# Fitting a nanobody to an OmpR/PhoB-type domain

The target, an OmpR/PhoB-type domain-containing protein from an unclassified Leptolyngbya, offers a site where helices meet strands and hydrophobic side chains lie among acidic and basic ones. A binder must cover the greasy patches without leaving the polar groups unpartnered. All structures and binding outcomes here came from computation, not experiment.

Target sequence: MARQARSETLMLEDLFLKSGRSTIVDYQTMKDCVGIDLREKRYLMRSVKRRLWNLHQICVSPVQDKGYYIHG

Starting nanobody: QVQLVETGGGLVQAGGSLRLSCAASGSTISSYNMGWFRQAPGKEREFVATINSRGDLTYYADSVKGRFTISRDNGKNMVYLQMHSLKPEDTAIYYCAASRNYLGRDSGLYGYWGQGTQVTVSS

Computed backbone of the complex, before any changes:
């Protein structure tokens, strides 16, 4: 059985899916979602990025001091 | 381009409730993330709430969580702000705003704005 993803990973994945492509989601919105400032714990985005790509073919990248951009 | 017009502002006693409406025209809002902002005299414009284009993500300023609810009806091209348990510090001009490419709290990243509606909360 595959290991279950962390709840923060699933919550952030859902946030990015619902935000839509060609959109910036700011760090405060991400913090409201998971209670964590992702600028301080960037390693959490590793599994989020992998799941977004593998399951949904969505690429995201950081935008300095703003949040993450969801590529179109 | 989209034009936004806020209505529903007024005078209400502390502890009261008010519902603001934002009517959009010129374009459907179904492709826009929407926000409510407010500005008291002599203060900078403050984030209140935001809602994504589908209406299934909502986020609030800490000062309004549990008291205010943002919602949208894309079929009617409307956005709403339901306000409960109003306090004198909620007194401000309230603005509806729209962006296609931003979901968040920075007013500078919203490209379309209404003229605002005054909310005054008396004690």
């Amino acid at each position: 059985m595959a290991r279950q993803a962390r709840s923060e990973t699933l919550m952030l994945e859902d946030l990015f899916l619902k935000s839509g492509r060609s959109t910036i989601v700011d760090y405060q919105t991400m913090k409201d979602c998971v209670g964590i400032d992702l600028r301080e714990k960037r390693y959490l985005m590793r599994s989020v990025k992998r799941r977004l790509w593998n399951l949904h073919q969505i690429c995201v990248s950081p935008v300095q001091d703003k949040g993450y951009y969801i590529h179109g | 381009q989209v034009q936004l017009v806020e209505t529903g502002g007024g005078l209400v006693q502390a502890g009261g409730s008010l519902r603001l409406s934002c009517a959009a025209s010129g374009s459907t809002i179904s492709s826009y993330n929407m926000g409510w902002f407010r500005q008291a005299p002599g203060k900078e414009r403050e984030f209140v709430a935001t809602i994504n284009s589908r209406g299934d993500l909502t986020y609030y300023a800490d000062s309004v969580k549990g008291r205010f609810t943002i919602s949208r009806d894309n079929g009617k091209n409307m956005v709403y702000l339901q306000m409960h348990s109003l306090k004198p510090e909620d007194t401000a001009i309230y603005y509806c705003a729209a962006s296609r490419n931003y979901l968040g709290r920075d007013s500078g990243l919203y490209g379309y704005w209404g003229q605002g509606t005054q909310v005054t909360v008396s004690s």

Numbering runs sequentially along each chain, not by an antibody scheme. Each candidate was compared with the parent sequence, the best design up to that point. The starting nanobody had no reliably modelled position on the target.

## L57V and N101I

With L57V in CDR2 and N101I in CDR3, predicted binding was weaker than for the parent sequence. Both changes introduced branched hydrophobic side chains, but neither design docked convincingly, so contacts offered no explanation.

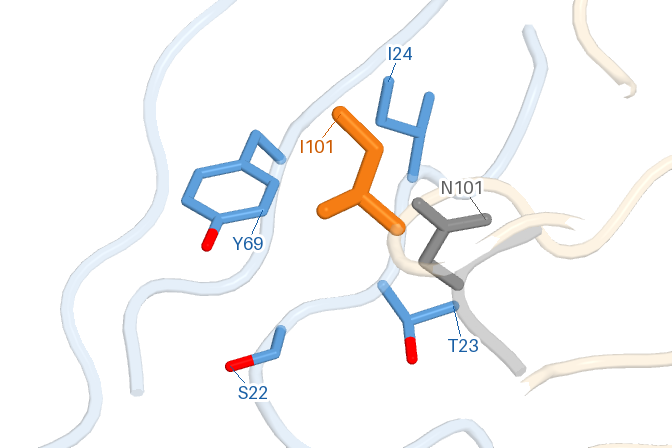
N101I near target S22, T23, I24 and Y69, with the old side chain gray, the new one orange and target residues blue. These views use one predicted model apiece and draw its polar contacts as dashes; the text counts only contacts that most of the models share.

## L109M and G111D

These CDR3 changes were predicted to leave the nanobody better able to bind, and both were kept. A credible pose emerged, with flexible M109 grazing target I24 and K66. D111 found no lasting partner, and neither change could be credited alone.

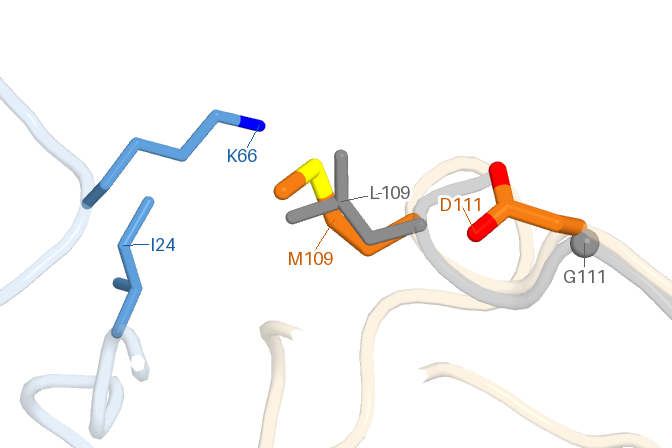
L109M and G111D, with target I24 and K66.

## Y59Q and G104D

This pair severely compromised predicted affinity, and the pose became uncertain. In CDR2, Y59 had rested against target L15, T29 and D32, while G104 in CDR3 had brushed target D26 and T29. Losing the ring, or bringing an acid near D26, may have been responsible.

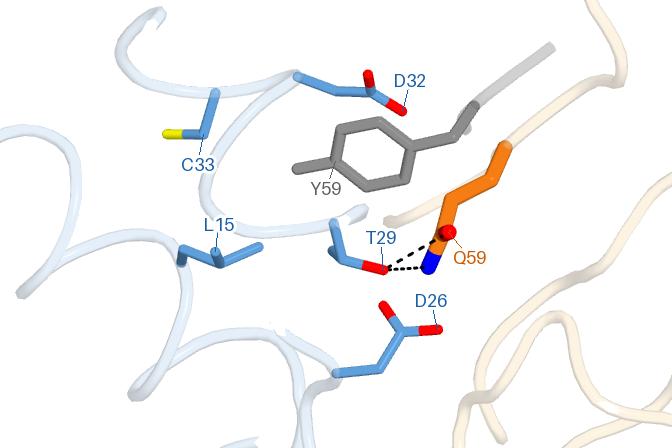
Y59Q, with target L15, T29, D32 and C33.

## L57G and Y59W

This candidate was modelled as a looser binder than the parent sequence, and it had no dependable pose. Glycine removed the leucine that had covered target L15 and K18, while tryptophan may have been too bulky for tyrosine's place.

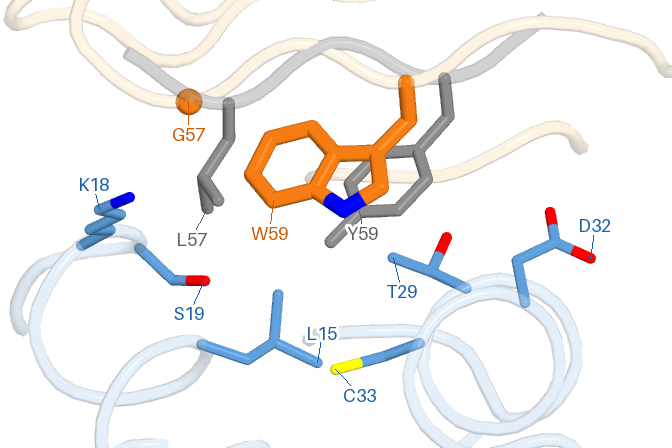
Y59W and L57G, with target L15, K18, T29 and D32.

## Y59F

Y59F was expected to make the nanobody better able to bind, and it was carried forward. Phenylalanine met the same target residues, L15, T29 and D32. Because only the hydroxyl was removed, the inference is that this spot suited a plain hydrophobic ring better.

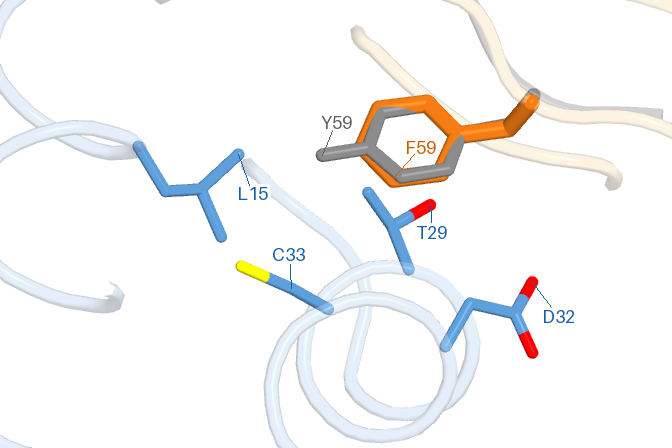
Y59F, with target L15, T29, D32 and C33.

## F59R and Y102F

These changes sharply reduced computed affinity. R59 abandoned the ring's partners for target C33. In CDR3, F102 still lay against target I24 and D26 but lacked tyrosine's hydrogen bond to D26. Neighbouring L103 gained contact with target S19 and lost its backbone hydrogen bonds to D26 and T29, suggesting that the loop had shifted.

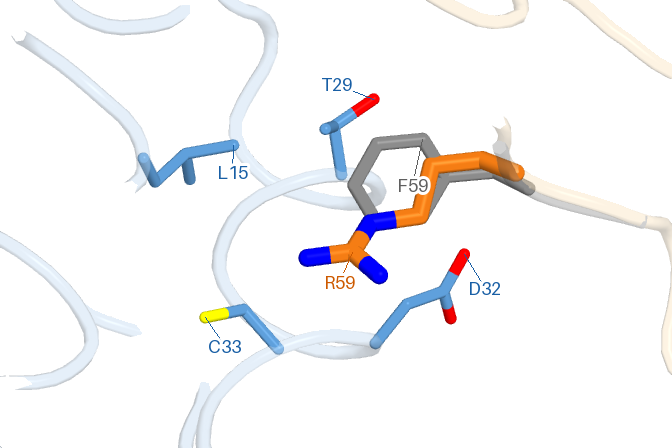
F59R, with target L15, T29, D32 and C33.

## D56E and G108S

Predicted binding was tighter with this pair, which joined the parent sequence. In CDR2, E56 leaned on target K18 as aspartate had, and in CDR3, S108 added a glancing contact with target K66. A longer acid might suit the lysine, but no salt bridge appeared and the two effects were not separated.

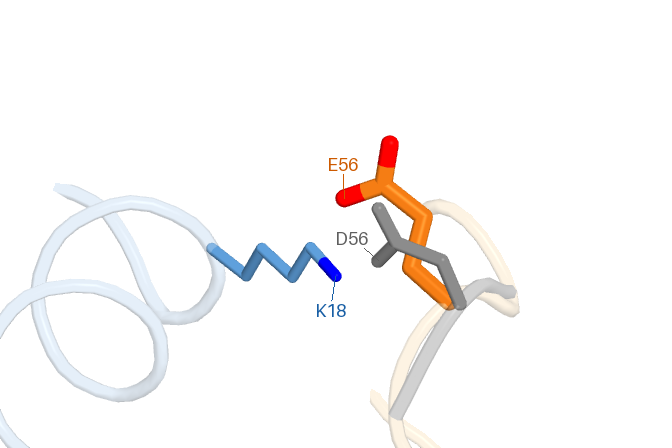
D56E, with target K18.

## E56G and R105A

This candidate was judged, by prediction, much less able to bind, and it lost its defined pose. Glycine gave up the contact with target K18. In CDR3, alanine removed an arginine side chain that had lain along target Q28 and formed a salt bridge with D32. Either loss could have mattered.

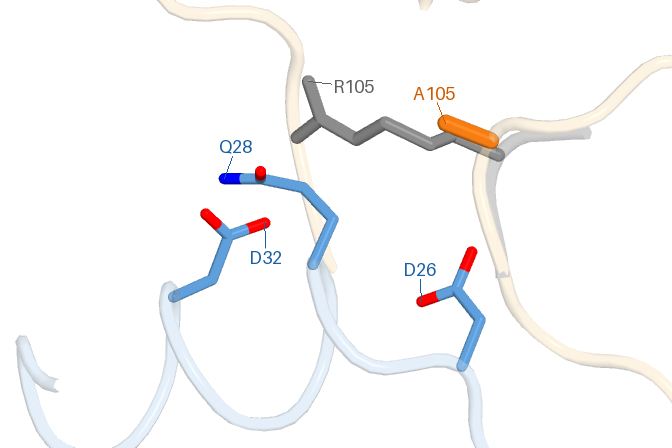
R105A laid onto the parent sequence's pose, with target D26, Q28 and D32.

## S99V and N101G

These CDR3 changes greatly boosted predicted affinity and were both retained. Residue 99 had no persistent target contact before or after, and G101 preserved asparagine's backbone hydrogen bond to the backbone of target I24. Nearby L103 gained packing against target T29. The loop may have settled more closely, though neither change was tested alone.

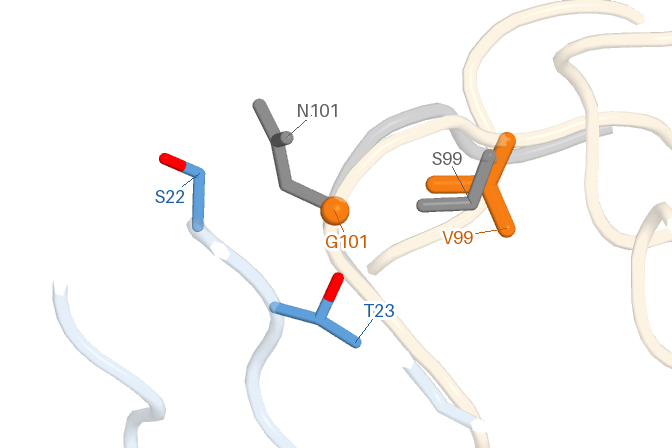
N101G and S99V, with target S22 and T23.

## L57K and G101F

Modelled binding was looser than for the parent sequence. K57 still touched target L15 and K18 and added a salt bridge with D14. F101 kept the backbone bond to target I24 and reached S22. The added contacts did not explain the decline, although a new charge beside K18 or a less flexible loop might have.

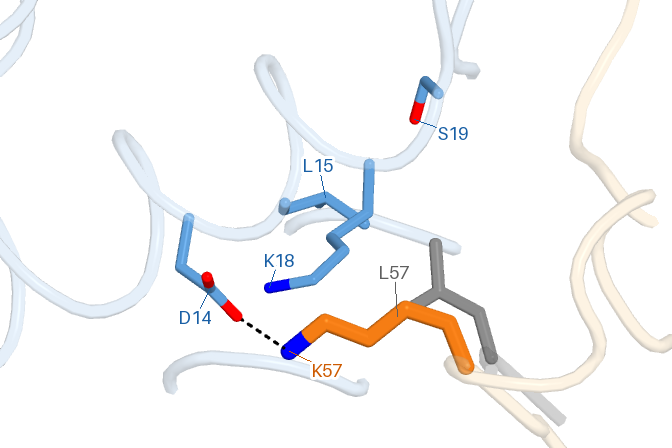
L57K, with target D14, L15, K18 and S19.

## F59K and Y102T

This pair was predicted to leave the nanobody far less able to bind, and no trustworthy pose remained. Two aromatic rings disappeared together. Lysine was probably a poor cover for target L15, and threonine's hydroxyl was probably too close to the backbone to reach target D26.

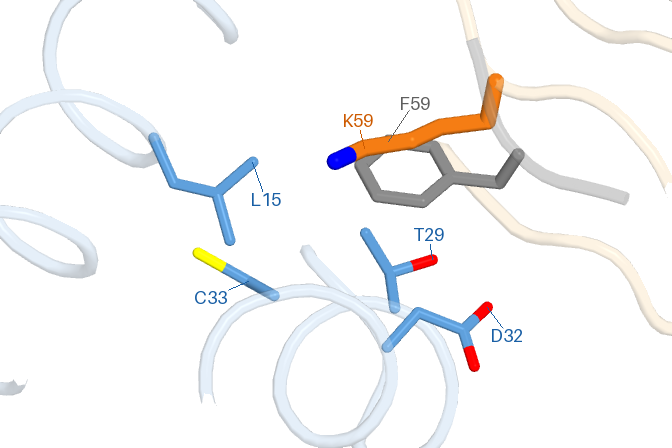
F59K, with target L15, T29, D32 and C33.

## F59Y and Y102Q

These changes cut computed affinity steeply and left the placement unresolved. Tyrosine at 59 had supported a pose earlier, so suspicion fell mainly on Y102Q. Glutamine can form hydrogen bonds but offers no ring to lay against target I24.

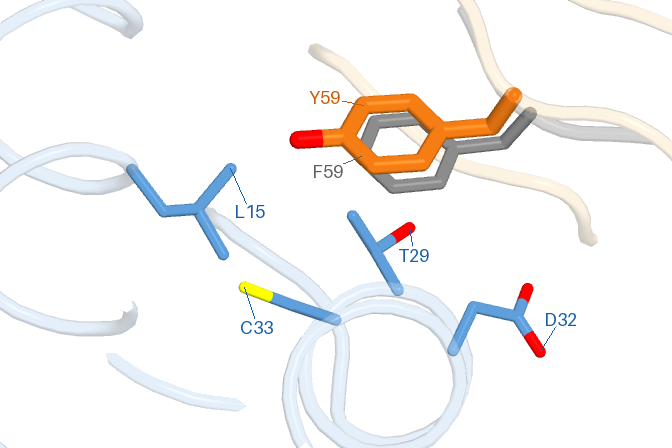
F59Y, with target L15, T29, D32 and C33.

## G101P and R105K

This candidate was predicted to bind far more loosely. P101 retained the backbone bond to target I24, and K105 reproduced arginine's contacts with target D26, Q28 and D32, including the salt bridge. The contacts thus left the drop unexplained, though proline may have strained the loop.

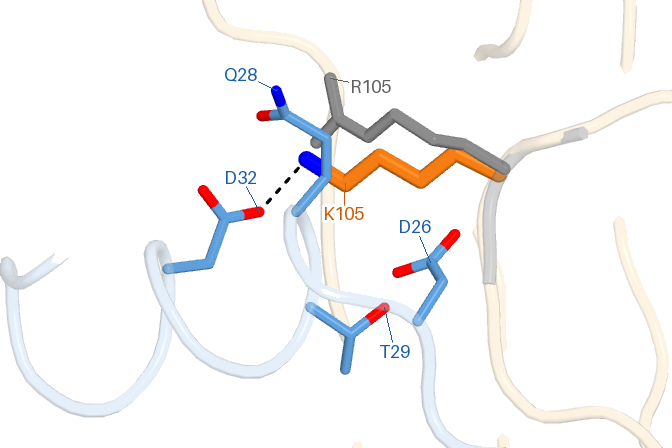
R105K, with target D26, Q28, T29 and D32.

## R105H and D106Y

These CDR3 changes were expected to leave the nanobody about as able to bind, and the parent sequence stood. H105 kept the contacts with target D26 and Q28 but exchanged the D32 salt bridge for a hydrogen bond. Y106 gave up aspartate's salt bridge with target K66 and only skimmed D26. Neither bridge appeared indispensable in this combination.

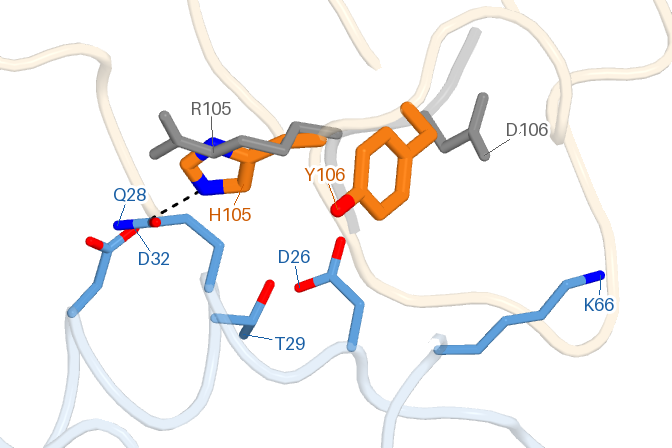
R105H and D106Y, with target D26, Q28, D32 and K66.

## L103K and G104A

This pair badly compromised predicted affinity, and the nanobody no longer docked reliably. The backbone of L103 had bonded to target I24, D26 and T29, with its side chain resting on T29. A charge in that close-fitting position, or an extra methyl at 104, could have disturbed the arrangement.

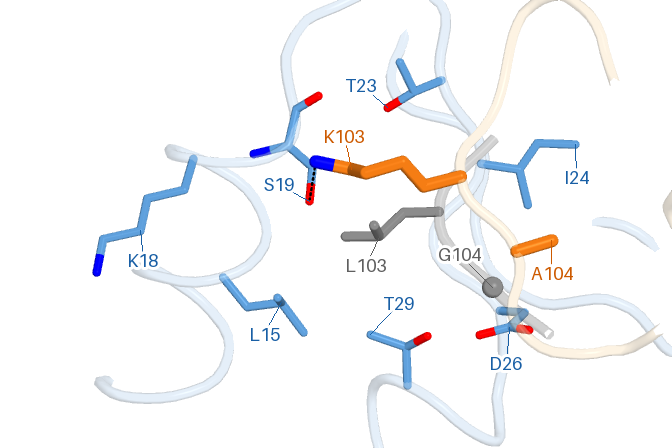
L103K and G104A, with target I24, D26 and T29.

## V99A and G101H

Computed binding was looser with these changes. A99, like valine, stayed clear of the target, while H101 kept the bond to target I24 and added one to the backbone of S22. The contacts did not account for the result, which might reflect a change in loop shape.

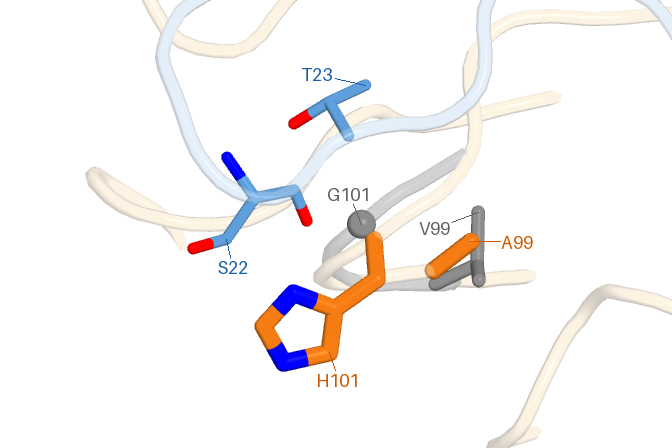
G101H and V99A, with target S22 and T23.

## L57V and G101V

This candidate was predicted to be much less able to bind. V57 still met target L15 and K18, and V101 still bonded to I24. Elsewhere, the nanobody's N52 gained a hydrogen bond to the backbone of target S19 and M109 settled against K66, but L103 lost its packing on T29. Branched side chains may have pushed the loops out of their closest fit.

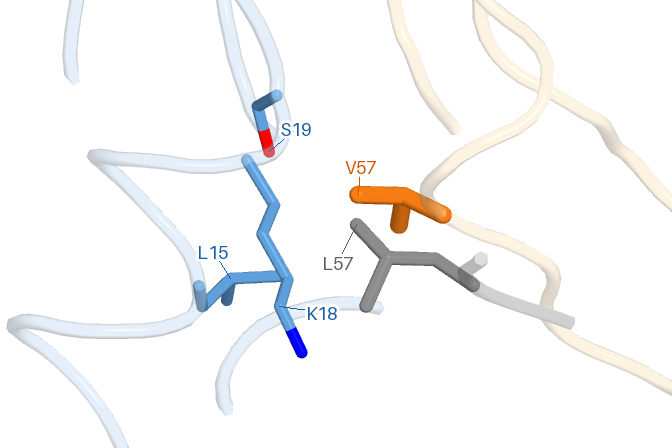
L57V, with target L15, K18 and S19.

## G104P

G104P alone drastically lowered predicted affinity and left no convincing pose. Glycine had only brushed target D26 and T29, so its value probably lay in being small and flexible, consistent with the poor showing of candidates carrying aspartate or alanine here.

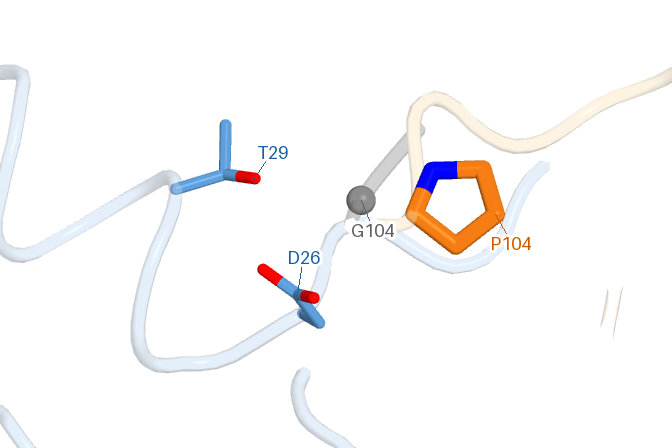
G104P laid onto the parent sequence's pose, with target D26 and T29.

## What this target wants from a binder

The best design carried D56E, Y59F, S99V, N101G, G108S, L109M and G111D. It had a confidently modelled interface and was predicted to bind far better than the start.

Final sequence: QVQLVETGGGLVQAGGSLRLSCAASGSTISSYNMGWFRQAPGKEREFVATINSRGELTFYADSVKGRFTISRDNGKNMVYLQMHSLKPEDTAIYYCAAVRGYLGRDSSMYDYWGQGTQVTVSS

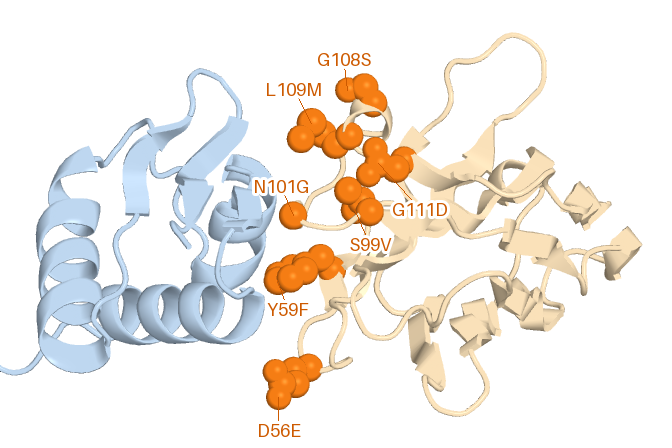
The final complex, with the target pale blue, the nanobody pale orange and side chains that differ from the start as orange spheres.

The predictions favored a CDR3 that paired backbone to backbone with the target's strand, through G101 and L103 at target I24 and D26. They favored tyrosine at 102, supplying both a ring and a hydroxyl for target D26, leucine at 103 against target T29, and glycine at 101 and 104. R105 and D106 paired with target D32 and K66, although histidine and tyrosine together scored about as well in the models.

In CDR2, the predictions favored phenylalanine at 59 over target L15, T29 and D32, leucine at 57 against L15 and K18, and glutamate at 56 beside K18. N52 added a hydrogen bond to the backbone of target K18.

The models disfavored candidates with charges at 57, 59 or 103, without the rings at 59 or 102, or with anything larger in place of the glycines at 101 and 104. Most of that evidence came from paired changes, and extra contacts alone did not guarantee tighter predicted binding.